Engineer: At the centre of this site is a helix glutamate with an arginine and a lysine close by. The target is a bacterial flavodoxin-like domain-containing protein, and the binder is a nanobody.

Target sequence: MRIAIVYAQKQKSPVSEAIKALARGMESMGHRIDLLDAWTDDGVRLPGYEYIVIAAETVSLFGGRLPEALPKVLSNASSLVGKKSAAFLVKTTPWTTKAMTNLMRVMEKEGMFVNWSDIIINSEQAEALGKRIGA

Starting nanobody, numbered sequentially along the chain: EVQLVESGGGLVQAGGSLRLSCAASGSPLSIGPLRWYRQAPGKQRELVASIVGDDYTRYVDSVKGRFTISRDNAENTLYLQMNSLKPEDTAVYYCWDIRLSGGGAEYWGQGTQVTVSS

Computed backbone of the complex, before any changes:
Amino acid sequence: MRIAIVYAQKQKSPVSEAIKALARGMESMGHRIDLLDAWTDDGVRLPGYEYIVIAAETVSLFGGRLPEALPKVLSNASSLVGKKSAAFLVKTTPWTTKAMTNLMRVMEKEGMFVNWSDIIINSEQAEALGKRIGA
Amino acid sequence: EVQLVESGGGLVQAGGSLRLSCAASGSPLSIGPLRWYRQAPGKQRELVASIVGDDYTRYVDSVKGRFTISRDNAENTLYLQMNSLKPEDTAVYYCWDIRLSGGGAEYWGQGTQVTVSS
């Protein structure tokens, strides 16, 4: 599949090893992966992908708030209604349940079809998750 | 593991109302998304409504304003209130739940038939 990973890190920063490992896992299964930084990408080409993976961090230790870049990049797409998607939370705080709920709300607002969710805890587990996409 | 059982379907005249229930057993309904789908004869299964948490809802345009999705956590039950029913709403209606861990384990009910006569 042609897959976009939209990663929304706490702040604009170089892509984390966990996100790169997720991409490697998917590429090992024959998928074509583009990494899109929510802070810099405009999101316009997102409808052209067969599958969209959202990988998000929280912006603080508490409250489960997501980076504001994430809803902005998704809203710029012409339509993501029915787009098959994964919702991944990169664990950086203990407040994962509220953060995952917020991620689900952002994606449901755009009409995306979330068929997978998980929490990324490290690079090894991220690579294993990537190998399961599209299986 | 969760088991989902739909009820409340039936035959109704156009303009009528039905309330569908999806009772879960084995474990609590997830925080979301929880969804109702429908499948009309000869067509692909389509999303009707979804709910995230207790109060964030989304509907397909053709049912917006007529259908209301809700949940009751004490009863472990998902609902679909269907008002102003039209013949084109005729379908088998399915509830759907997803587990947040373990690689996207999806759970489906068996479906309940809704038939809207003109």

How do they meet?

Analyst: Every structure and outcome here comes from computation, with no assay behind it. That glutamate, the target's Glu108, forms a salt bridge with binder Arg35 in CDR1 and a hydrogen bond with Ser50 in CDR2. Other CDR2 residues cover the same helix, where binder Asp55 pairs with target Arg105. CDR3 lies beside a target strand and the loop leading into it.

Engineer: What happens in the trial of Val52Phe and Leu100His?

Analyst: It comes out behind the starting design in the prediction. Binder Val52 sits against target Met104, Arg105 and Glu108, and binder Leu100 against Ser117 on the strand. The variant has no reliable pose. A ring may crowd the helix, or histidine may be too polar to replace leucine.

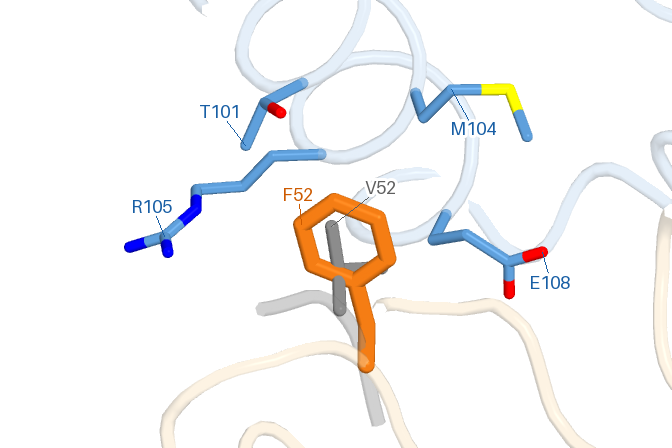
Val52Phe near target Met104, Arg105 and Glu108, with the old side chain gray, the new one orange and target residues blue. Each close-up shows one of several predicted models, with close polar atoms joined by dashes; the text goes by what most predictions agree on, which may be fewer bonds.

Engineer: What about Arg35Gln, Tyr56His and Gly103Asn?

Analyst: The modelled interaction gets weaker. Glutamine lacks the charge for a salt bridge to target Glu108, and histidine offers less surface than tyrosine to target Arg105, Glu108 and Lys109. Binder Gly103 only grazes target Trp116. With the new placement uncertain, these losses are inferences.

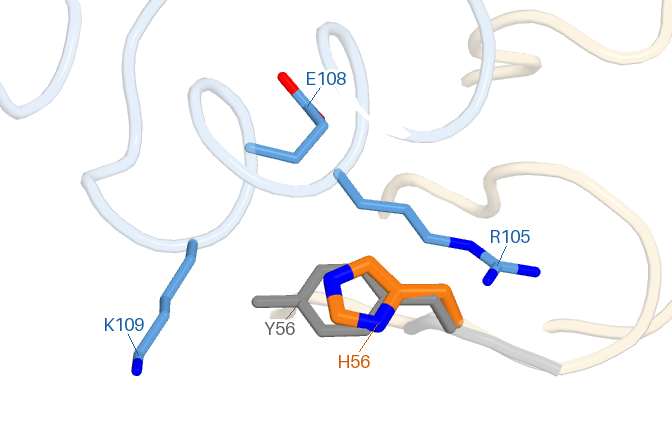
Tyr56His, overlaid on the earlier pose, with target Arg105, Glu108 and Lys109.

Engineer: And Arg58Thr with Ile98Val?

Analyst: The predicted effect is negative. Binder Arg58 hydrogen-bonds to the backbone of target Glu108, and binder Ile98 rests on target Asn115. Both side chains get shorter, but no dependable pose shows which change matters.

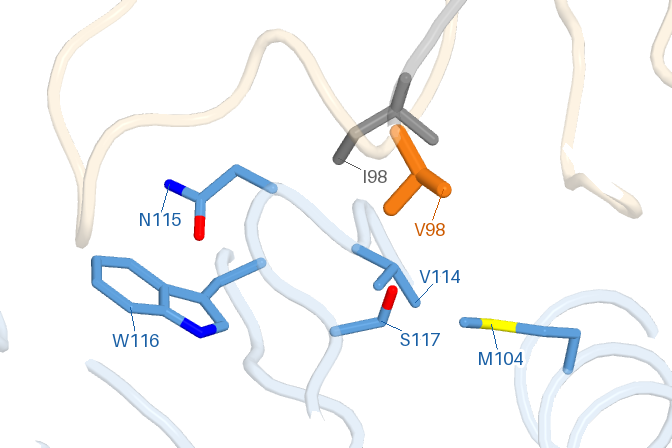
Ile98Val near target Val114, Asn115 and Trp116.

Engineer: How do Tyr56Glu, Leu100Val and Gly104Asn fare?

Analyst: They give a poorer predicted binder, with no settled pose. Glutamate might complement the target's Arg105 and Lys109, but it gives up the ring's packing and brings negative charge near Glu108. Valine has less reach toward the strand, and asparagine adds bulk where glycine brushes target Asn115.

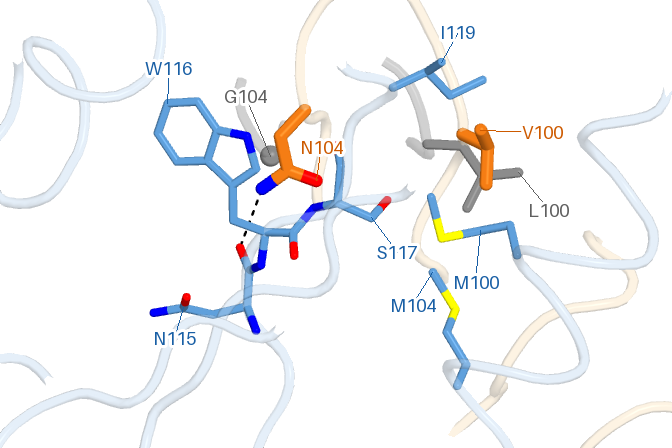
Leu100Val and Gly104Asn near target Met104, Asn115 and Ser117.

Engineer: What do Arg35Gly and Glu106Lys do?

Analyst: This pair falls behind in the prediction and cannot be placed reliably. Binder Glu106 has no consistent contact at this stage, so the likelier cost is removing the arginine that pairs with target Glu108.

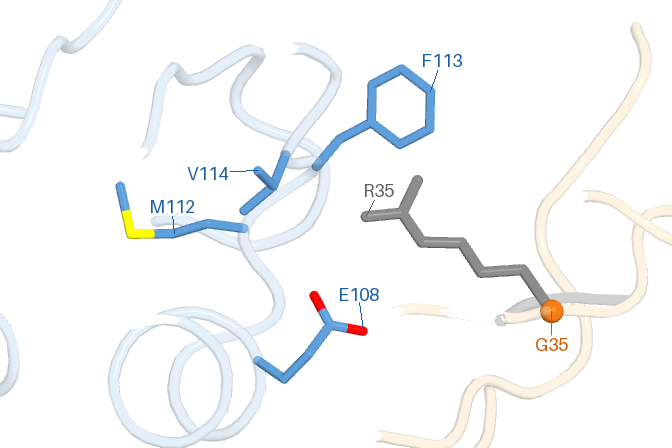
Arg35Gly, overlaid on the earlier pose, with target Glu108, Met112 and Phe113.

Engineer: How about Trp96Tyr and Ser101Ile?

Analyst: The prediction is about level, so the starting design remains the running best. In CDR3, the tyrosine gains a contact with target Phe113 that tryptophan lacks here, while binder position 101 stays off the target. An added contact need not bring a net gain.

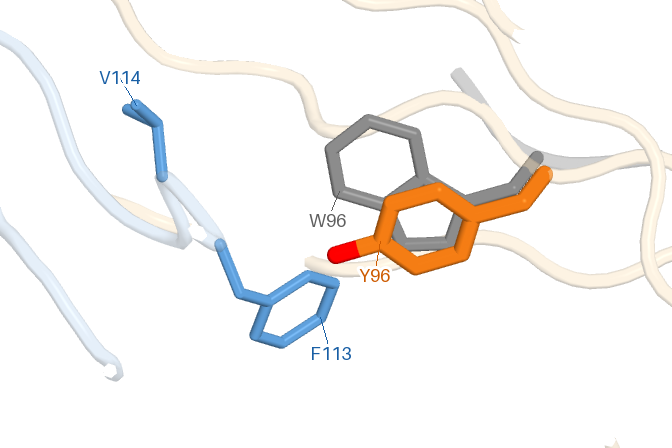
Trp96Tyr beside target Phe113 and Val114.

Engineer: What comes of Val52Leu and Arg58Tyr?

Analyst: The modelled interaction weakens, and the pose is unresolved. Leucine may fit the helix less neatly than compact valine. Tyrosine replaces the arginine that bonds to the backbone of target Glu108 with a rigid ring, which could also be awkward.

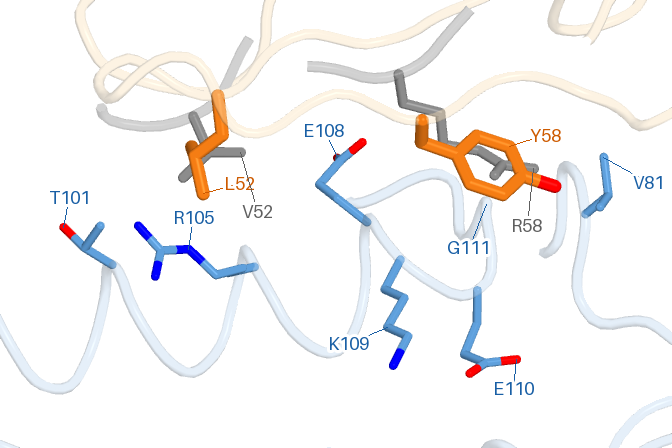
Val52Leu and Arg58Tyr near target Arg105, Glu108 and Lys109.

Engineer: And Arg58Val with Gly103Arg?

Analyst: This is a far better predicted binder, and it becomes the running best. Binder Val58 trades the hydrogen bond for packing against target Glu108. The new binder Arg103 lies on target Trp116 and hydrogen-bonds to the backbone of Ala135. Arginine plausibly suits this spot because its flat, charged tip can cover an aromatic ring and still donate hydrogen bonds.

Elsewhere, binder Gly102 gains a backbone hydrogen bond to target Ser117, and binder Ser50 now packs against Glu108. Binder Tyr56 loses its packing on Glu108, and binder Ile98 loosens from Asn115. Neither mutation can take the credit alone.

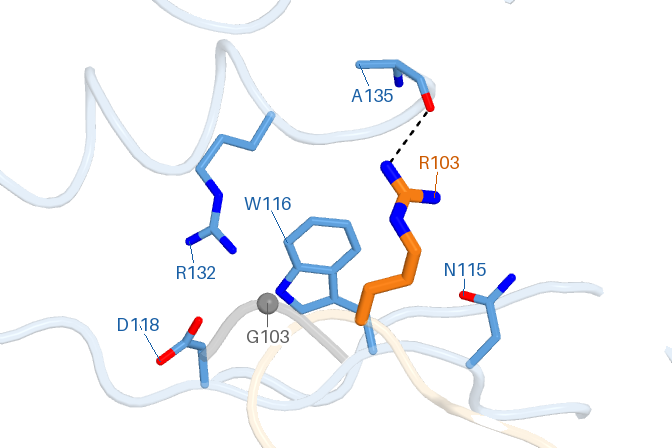
Gly103Arg among target Trp116, Arg132 and Ala135.

Engineer: From that design, what do Tyr56His and Arg103Trp do?

Analyst: The predicted effect is strongly negative, leaving no credible pose. Tryptophan is large but uncharged, and may be unable to span target Trp116 and Ala135 as arginine does. Histidine also shrinks the ring resting on target Arg105.

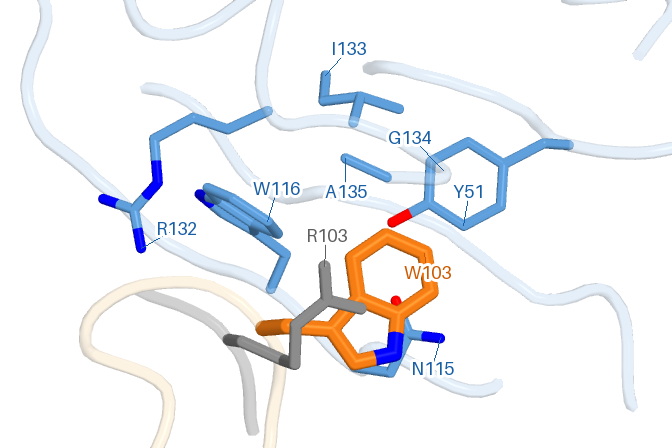
Arg103Trp near target Trp116, Arg132 and Ala135.

Engineer: What about Gly102Arg, Arg103Tyr and Glu106Asp?

Analyst: They come out far behind in the prediction. Binder position 102 loses its backbone bond to target Ser117. The tyrosine still covers target Trp116, but bonds to Arg132 instead of Ala135. Binder Asp106 keeps the contact with target Phe113 that Glu106 makes in the running best.

Binder Arg35 switches its backbone partner from target Met112 to Val114 and touches Phe113. Binder Pro33 gains target Met104, while binder Leu100 loses Met104 and Val114. The new contacts apparently fail to offset a disturbed CDR3.

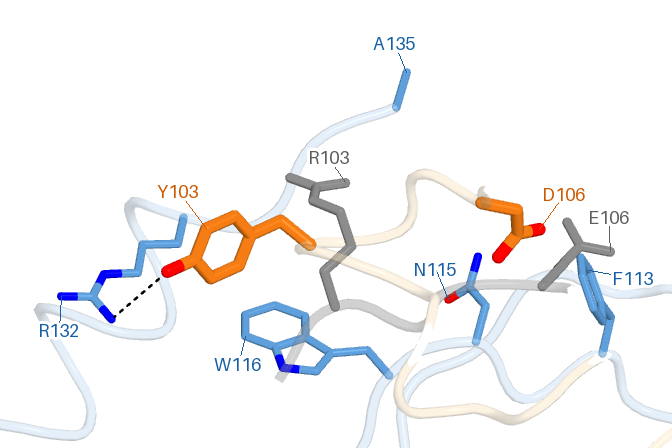
Arg103Tyr and Glu106Asp with target Phe113, Trp116 and Arg132.

Engineer: How does the trial of Ser50Thr and Gly102Phe go?

Analyst: The modelled interaction gets much weaker, with no clear placement. Threonine keeps a hydroxyl, but its extra methyl may crowd target Glu108. Binder Gly102 bonds to target Ser117 through its backbone, perhaps in a shape that phenylalanine cannot easily adopt.

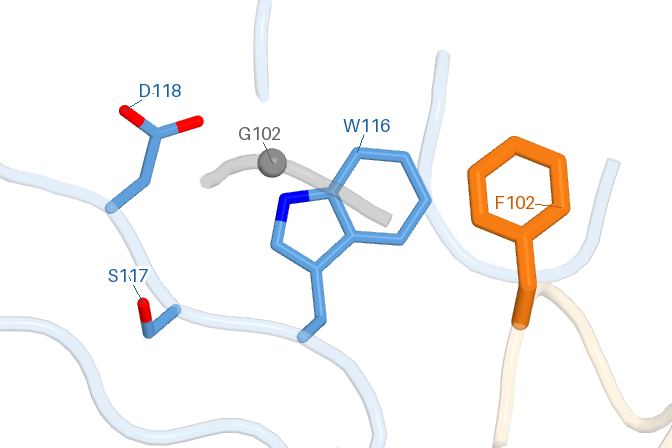
Gly102Phe, overlaid on the earlier pose, with target Trp116, Ser117 and Asp118.

Engineer: And Val52Trp, Ile98Val and Gly104Met?

Analyst: The result is a much poorer predicted binder whose pose is uncertain. Tryptophan puts considerable bulk against the helix, and methionine could upset the backbone bond binder Gly104 now makes with target Asn115. Binder Ile98 only skims the target, so it is a less obvious suspect.

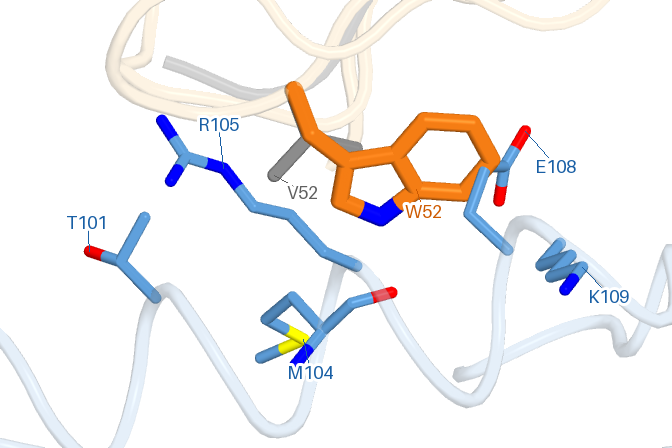
Val52Trp, overlaid on the earlier pose, with target Met104, Arg105 and Glu108.

Engineer: What happens with Pro28Thr, Leu100Phe and Ser101Gly?

Analyst: This variant comes out ahead in the prediction and becomes the running best. Binder Phe100 touches the same target residues as leucine does: Met104, Val114, Asn115, Trp116 and Ser117. Its ring may fill that space between helix and strand more fully. Binder position 28 stays off the target, and position 101 loses a faint touch on Ser117. Either could affect loop shape, so the contacts don't settle the cause.

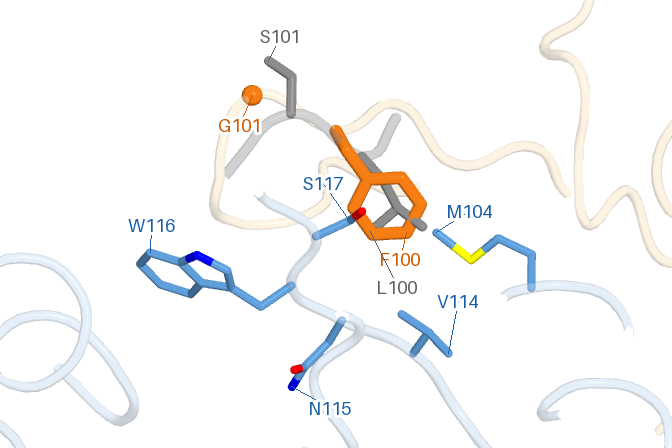
Leu100Phe and Ser101Gly near target Met104, Val114 and Trp116.

Engineer: On that design, how do Pro33Val and Arg103His fare?

Analyst: The predicted effect is large and negative, and no firm pose emerges. Binder Pro33 rests on target Glu108 and may brace CDR1. Histidine, shorter than arginine and usually neutral, probably cannot both cover target Trp116 and reach Ala135.

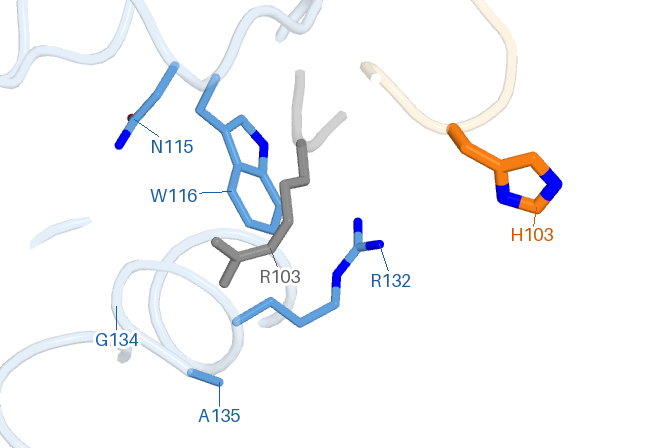
Arg103His, overlaid on the earlier pose, with target Trp116, Arg132 and Ala135.

Engineer: What about Tyr56Leu and Gly102Phe?

Analyst: They land far behind in the prediction, without a trustworthy pose. Leucine removes the aromatic face against target Arg105, and phenylalanine again replaces the glycine bonded to target Ser117. Either could be costly.

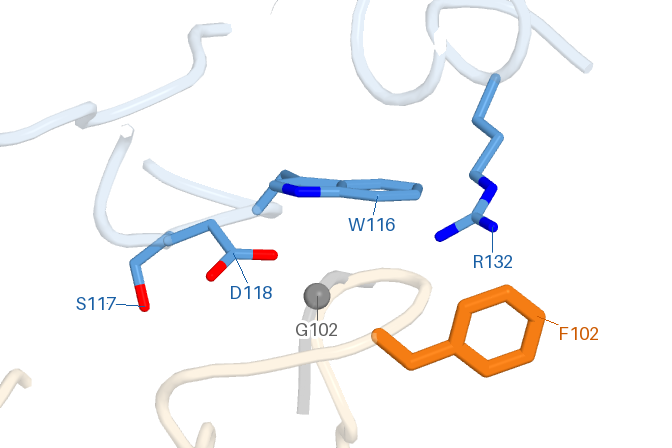
Gly102Phe near target Trp116, Ser117 and Asp118.

Engineer: And Val52Ile with Gly102Arg?

Analyst: The modelled interaction becomes far weaker, and the placement is unreliable. Isoleucine adds just one carbon against the helix, though space may be tight. Every variant that replaces binder Gly102 drops sharply, suggesting that its backbone bond to target Ser117 depends on glycine's flexibility or small size.

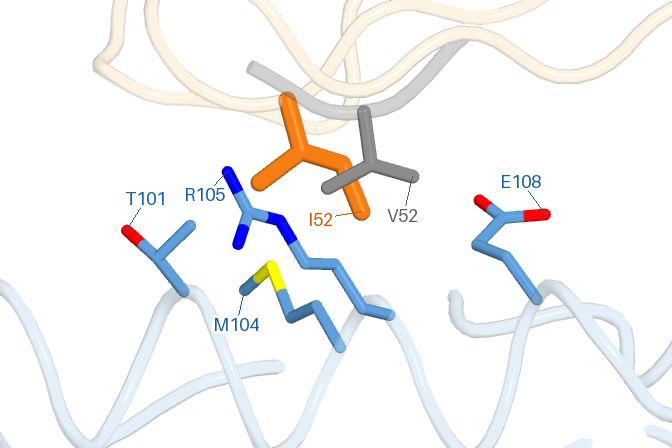
Val52Ile near target Met104, Arg105 and Glu108.

Engineer: Which design is best overall?

Analyst: The one carrying Pro28Thr, Arg58Val, Leu100Phe, Ser101Gly and Gly103Arg. It is a far better predicted binder than the start, with moderate confidence in its modelled interface.

Final sequence: EVQLVESGGGLVQAGGSLRLSCAASGSTLSIGPLRWYRQAPGKQRELVASIVGDDYTVYVDSVKGRFTISRDNAENTLYLQMNSLKPEDTAVYYCWDIRFGGRGAEYWGQGTQVTVSS

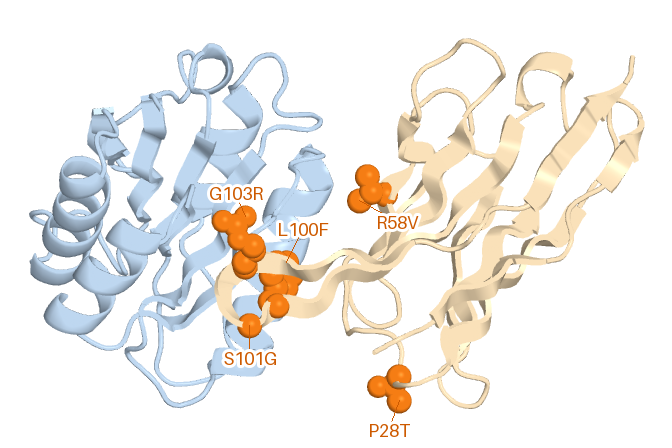
The whole final complex, with the target pale blue, the binder pale orange and side chains that differ from the start as orange spheres.

Engineer: What does this target want from a binder?

Analyst: The predictions favor surrounding target Glu108 with a positive charge at binder position 35, a small hydroxyl at 50 and compact packing from Pro33, Val52 and Val58. Target Arg105 is met by an acid at binder position 55 and a tyrosine at 56.

In CDR3, they favor phenylalanine at 100 between helix and strand, and arginine at 103 across target Trp116 to Ala135. Glycines at binder positions 102 and 104 make backbone bonds to target Ser117 and Asn115, while binder Trp96 and Glu106 cover target Phe113.

Since every trial combines mutations, each preference is an inference. The predictions argue against enlarging binder Val52, adding side chains at those two glycines, replacing Tyr56, removing the charge at 35 or exchanging Arg103 for a ring.